# Side-chain swaps in a minibinder against a Pseudomonadota amino acid transporter

The target is an amino acid transporter from Pseudomonadota.

Target sequence: MTTAQPLVPDQEQWRPWTPEELATHLSTVNRPWCVVGGWALDLWHGRQTRTHSDLEFTVLRADFACFRQALSDLDFYAVKDGKFQFLSANCLPAADIFQVWGYDRAAQAWRVDVMIEPGTPDTWVYKRDLSITCPRADMVLCSTAGIPYLRPAAVLLFKAKHTRAKDRSDFAMALPLMSAQERVWLLRHLTLLHPEHDWLDAVQALSAPPAAQG

Starting binder sequence: SDADDGLSPRQRRERREELEYFFRFLSFAAEQRPSFSAASSDEGRRFLRHVAIFIGLFIKYYLRKFG

In silico complex, binder last:
Amino acid sequence: MTTAQPLVPDQEQWRPWTPEELATHLSTVNRPWCVVGGWALDLWHGRQTRTHSDLEFTVLRADFACFRQALSDLDFYAVKDGKFQFLSANCLPAADIFQVWGYDRAAQAWRVDVMIEPGTPDTWVYKRDLSITCPRADMVLCSTAGIPYLRPAAVLLFKAKHTRAKDRSDFAMALPLMSAQERVWLLRHLTLLHPEHDWLDAVQALSAPPAAQG
Amino acid sequence: SDADDGLSPRQRRERREELEYFFRFLSFAAEQRPSFSAASSDEGRRFLRHVAIFIGLFIKYYLRKFG
């Protein structure tokens, strides 16, 4: 046991907050953030379609200290390559860290996965290809309860890289309800980044007009 | 027995997860069908085509991965 760092909690011990609980904890924060991942899709649906094993939200790197202060009851661990490193007070995550988990010692559980996004308050940047940028106002939506979340097409683009069973289900539930503009954005970026992805045929089929009927 | 299906324990877990999430999709699709009471509409026909496409994609994926 080292005296400089606490032991790493059990990685499987998640009792994630809901997005509503997170928003309450962040109620005084005036910096950009948004819910991402599967919860972002359910915020867009307006209801929970499945259980969620974690809660992911993004922050800008320059703002991490502000979020840490707002969540001061949590211990934070930098996560890279499956390894965890405790972030002592006043330590910022190193430049190669893009994921920080928040641990609630009182609950003995992980609450949040804080993901560090590139970009600026005005410009959203896709972290897996920095040439893909959009105004942030176009990429972050707001639930009826005021919770910011990433637009569905971007969530699905992230999921496309390493699809799991839940990601295929999430895609199937989302695609028919997306607007034409949302589907065009997804089609463009899937074609660019994942040109042989199984999802392309489905997006193309639903984006094409029905065949002419004689 | 299940051990004779040629799948590893990891593959059996993955198969179970695929089936669980596929049935969640089917349940979701079934809930959407009452909202298409005007099933002759272009939107209703697109939704039904979408469901058929995904059932087909699931069957192809499932047989490729686990068959």

All structures here are computed rather than measured, as is every verdict on whether a swap strengthens, weakens or maintains binding.

## Y61->E

With Y61->E in the binder's second helix, predicted binding is much stronger. The tyrosine lies against target R168 and hydrogen-bonds to it. Glutamate keeps the packing and makes a salt bridge, and that charge pairing probably drives the gain. Elsewhere, binder R24 picks up hydrogen bonds to target T49, while binder R64 loses its salt bridge to target D198. This mutant becomes the working design.

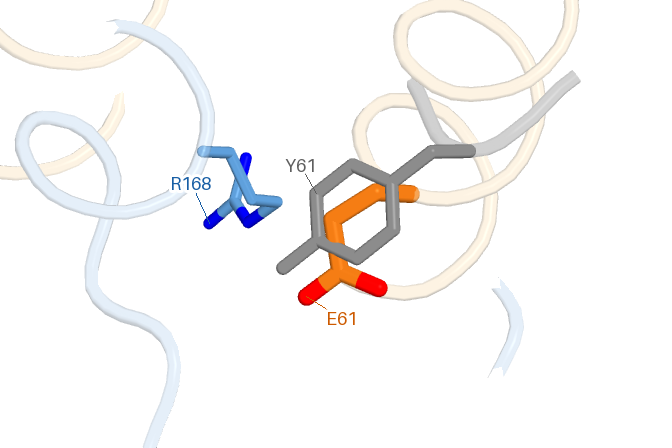
Y61->E beside target R168, with the old side chain gray, the new one orange and the target blue. Here and below, any dashes link polar atoms that lie close in one sampled model; some don't hold up in repeat predictions, and the text doesn't count them.

## E61->P

At the same position, E61->P is predicted to be strongly deleterious, so E61 stays. The mutant cannot be placed reliably on the target. Proline removes the charge that pairs with target R168 and may also distort the helix.

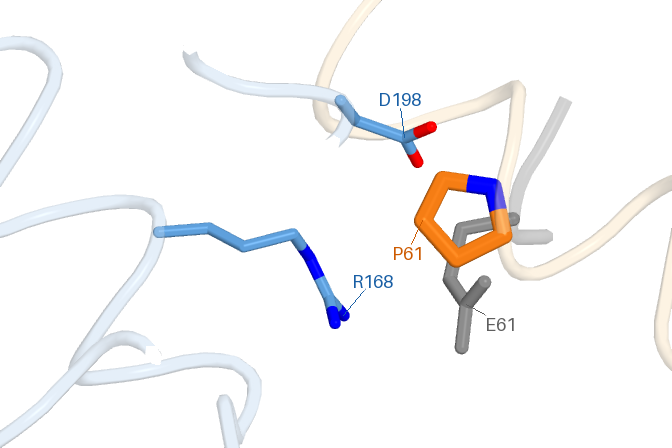
E61->P with target R168 and D198.

## F25->R

F25->R, in the first helix, makes a far poorer predicted binder, with no convincing bound arrangement. F25 rests on target A172, a small nonpolar surface that presumably suits an aromatic ring better than a charged group. The working design keeps F25.

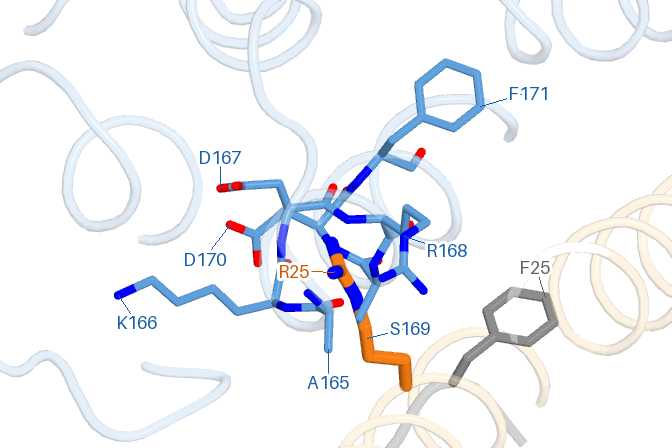
F25->R laid onto the earlier design's pose, near target A165 through F171.

## D5->A

The D5->A mutant is expected to be a stronger binder and becomes the working design. Neither side chain at this loop position holds a contact with the target. Binder F36 newly settles against target P176, but any link to the swap is indirect.

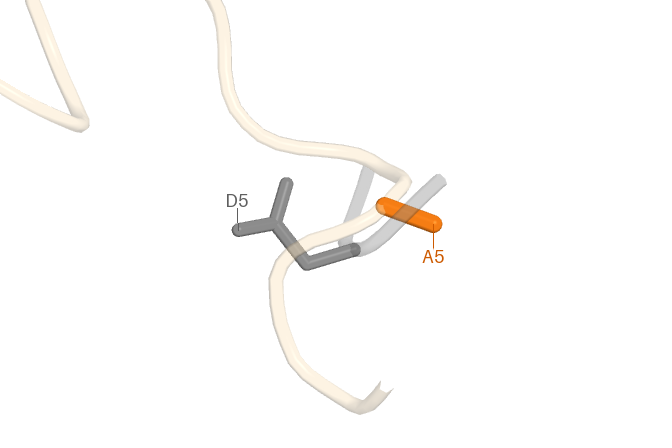
D5->A, with no target residue close enough to draw.

## E17->V

E17->V is predicted to be neutral and is not carried forward. Glutamate and valine alike only graze target A165, so this first-helix position seems to contribute little.

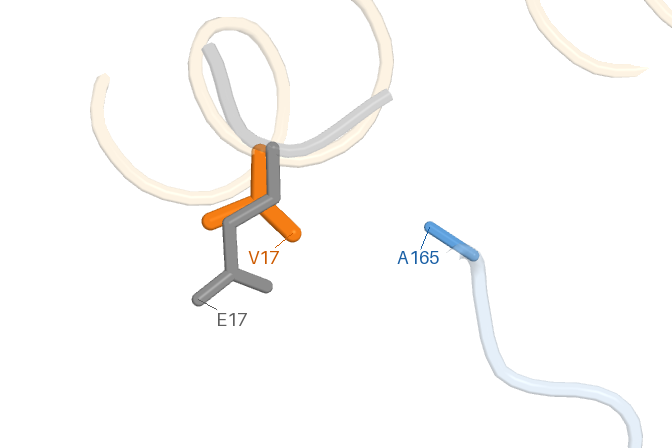
E17->V beside target A165.

## F28->I

Predicted binding is much weaker after F28->I, and the swap is dropped. From the first helix, F28 covers a hydrophobic patch formed by target M173, P176 and L177, whereas the mutant finds no dependable placement. Isoleucine is also hydrophobic, which suggests that the ring's reach and shape matter.

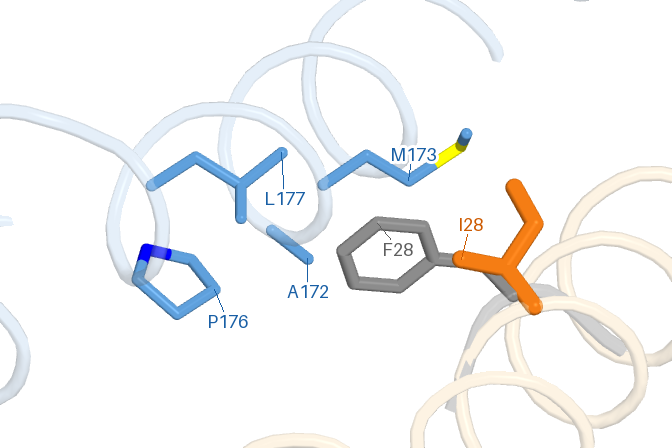
F28->I laid onto the earlier design's pose, with target A172, M173, P176 and L177.

## R24->N

R24->N, also in the first helix, gives a poorer predicted binder. Despite lying near the positive charge of target R50, the arginine hydrogen-bonds to target T49 and S169 and forms a salt bridge with D170. Asparagine keeps only the T49 backbone bond and packing against target M173, probably because it is short and uncharged. R24 stays.

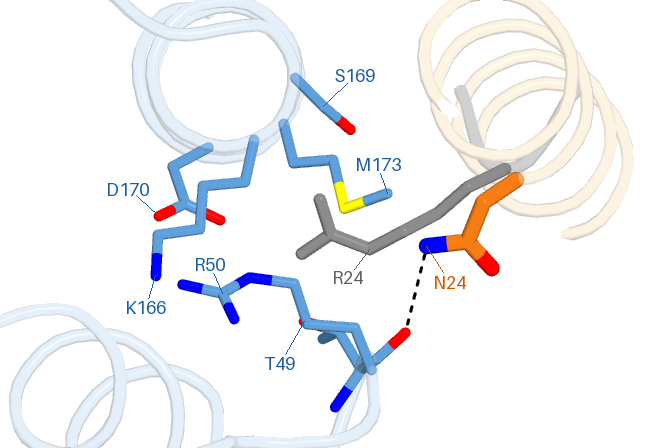
R24->N among target T49, R50, S169, D170 and M173.

## R46->M

The second-helix swap R46->M is expected to give a much weaker binder and is set aside. Arginine only brushes target L206 and A208, while methionine packs against L206. Farther away, binder F36 leaves target P176, and binder F54 shifts from target R168 toward F171 and A202. The helices may sit differently, but the local contacts do not explain so large a loss.

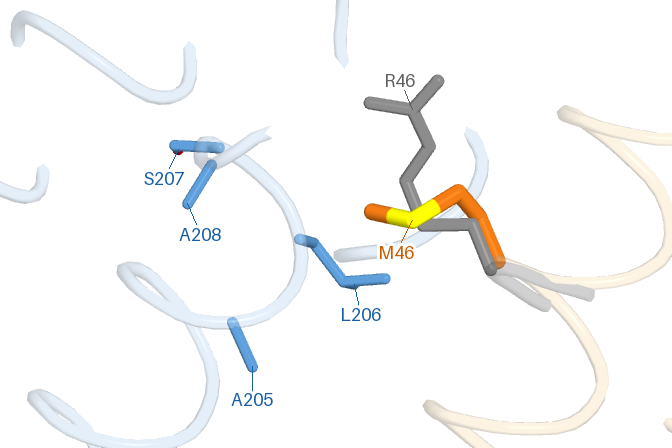
R46->M with target A205 through A208.

## E31->T and I53->H

Together, E31->T and I53->H are predicted to be deleterious, and neither is kept. In the first helix, threonine gives up the salt bridge from E31 to target R47. In the second, isoleucine's packing on target A202 gives way to a glancing histidine contact with D201 and A202. Either loss could be responsible.

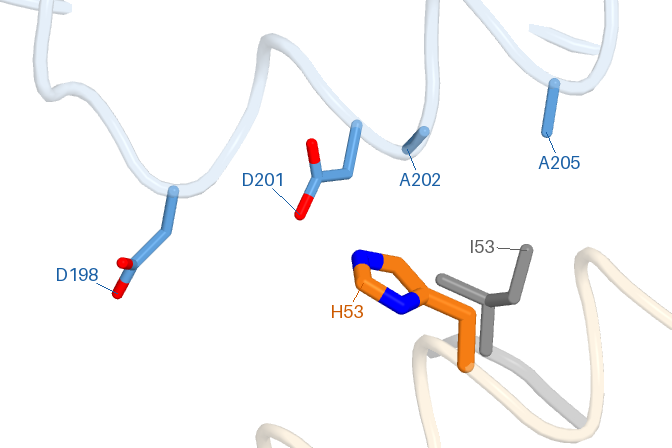
I53->H with target D198, D201, A202 and A205.

## Q32->V and R46->N

Predicted binding is about the same with Q32->V and R46->N, so the working design stands. Valine loses a faint contact with target L177, and asparagine still skims target L206 but no longer A208. Unless the swaps offset each other, position 46 does not strictly need arginine, and lost charge alone would not explain the methionine result.

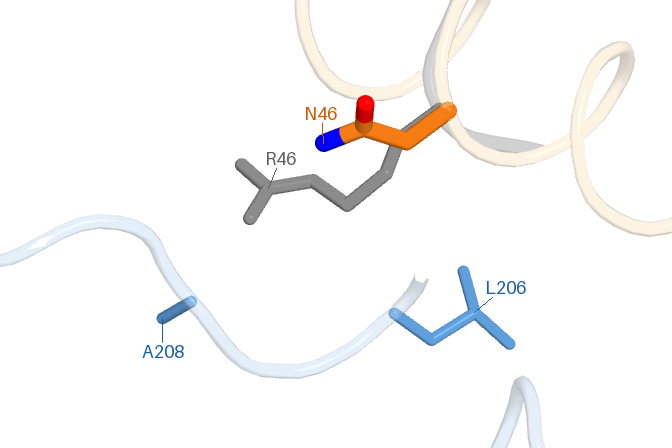
R46->N near target L206 and A208.

## Y21->A and F54->M

The mutant carrying Y21->A and F54->M is a better predicted binder, and both swaps enter the working design. In the first helix, alanine gives up tyrosine's contact with target K166 but keeps the packing on A165 and the backbone hydrogen bond to S169. In the second, methionine retains target R168 and A172 and adds F171.

Binder F58 also comes to rest on target R168 and S169. Removing two rigid rings may let the surfaces fit more closely, though neither swap can be credited alone.

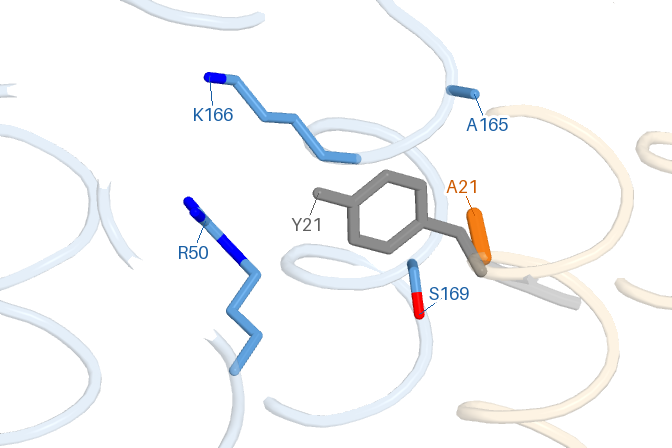
Y21->A with target R50, A165, K166 and S169.

## E31->R and F58->I

Combining E31->R with F58->I weakens predicted binding, and both are left behind. Arginine turns the salt bridge with target R47 into a meeting of like charges, while isoleucine loses the ring's hold on target R168 and S169. Both changes look costly, but their shares cannot be separated.

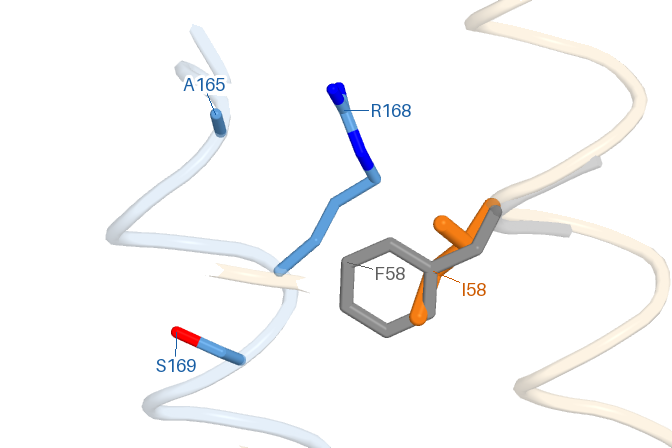
F58->I with target A165, R168 and S169.

## R24->N and D42->E

Paired with D42->E, R24->N is predicted to be neutral, and the working design is unchanged. Asparagine trades contacts with target R50, S169 and M173 for a hydrogen bond to the T49 backbone. In the second helix, E42 loses aspartate's light touch on target P210 and A211.

R24 already lacks its salt bridge to target D170 in this background, which may be why replacing it costs less than before. Compensation by E42 is also possible.

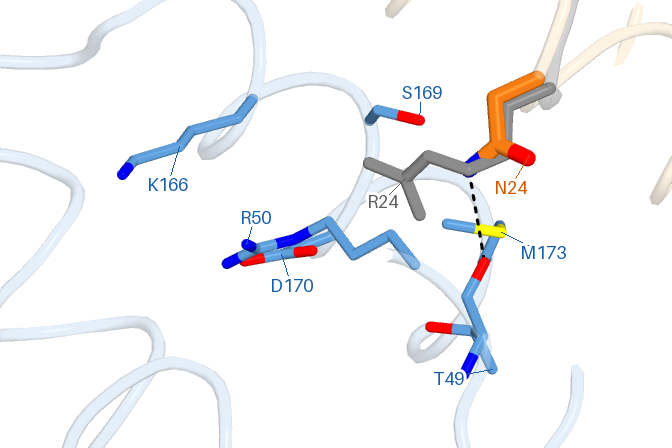
R24->N with target T49, R50, S169, D170 and M173.

## M54->G

M54->G produces a far poorer predicted binder, so methionine stays. Where M54 spans target R168, F171 and A172, glycine hardly reaches A172. It probably leaves a cavity and loosens the helix. The first helix is affected too, with binder F28 moving off target P176 toward H45, R47 and T49.

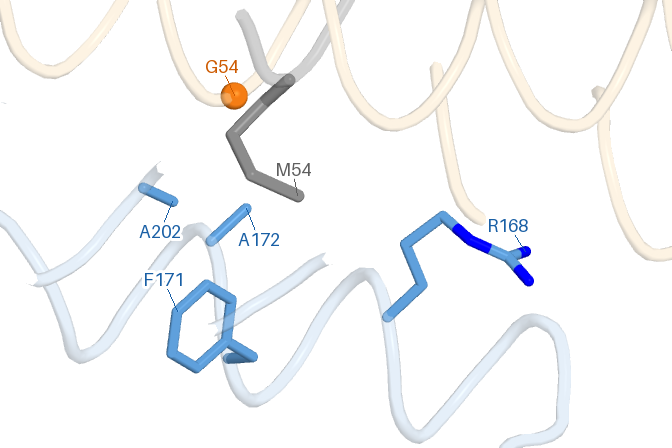
M54->G with target R168, F171, A172 and A202.

## D42->E and M54->V

With D42->E and M54->V, predicted binding is essentially unchanged, and neither swap is adopted. E42 now leans on target P210, while valine keeps target A172 but loses R168 and F171. A modest nonpolar side chain may be enough at position 54, although E42 could be masking a cost.

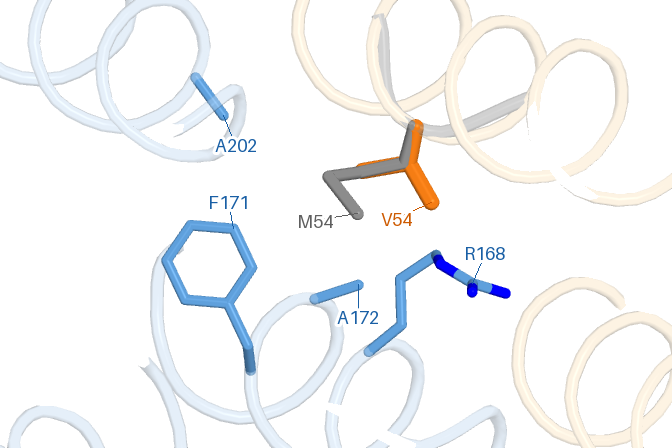
M54->V with target R168, F171, A172 and A202.

## The final design: D5->A, Y21->A, F54->M and Y61->E

The best design overall carries these four swaps. It is expected to be a much stronger binder than the start, and its interface is modelled with confidence.

Final binder sequence: SDADAGLSPRQRRERREELEAFFRFLSFAAEQRPSFSAASSDEGRRFLRHVAIMIGLFIKEYLRKFG

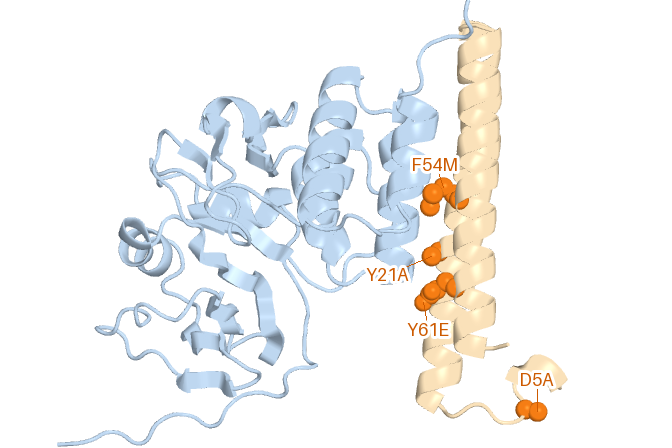
The whole final complex, with the target pale blue, the binder pale orange and the side chains that differ from the start as orange spheres.

## What this target wants from a binder

The predictions favor a nonpolar core over the target stretch from F171 to L177. On the binder, that means aromatic rings at F25 and F28 and a hydrophobic side chain at position 54. Methionine there, together with alanine at 21, lets binder F58 reach the target. Binder H50 also sits in this core and hydrogen-bonds to the backbone of target A172, though no mutant tests it.

Around the core, they favor acidic side chains facing the target's arginines. The clearest case is binder E61 against target R168. Binder E31 against target R47 fits the pattern, but its support, like that for F58, comes only from double mutants. Alanine is preferred to aspartate at binder position 5, and arginine is the safer choice at 24 and 46, although asparagine is tolerated at each in a paired swap.

The binder changes that the predictions most disfavor are proline at 61, glycine at 54, arginine at 25, isoleucine at 28 and methionine at 46.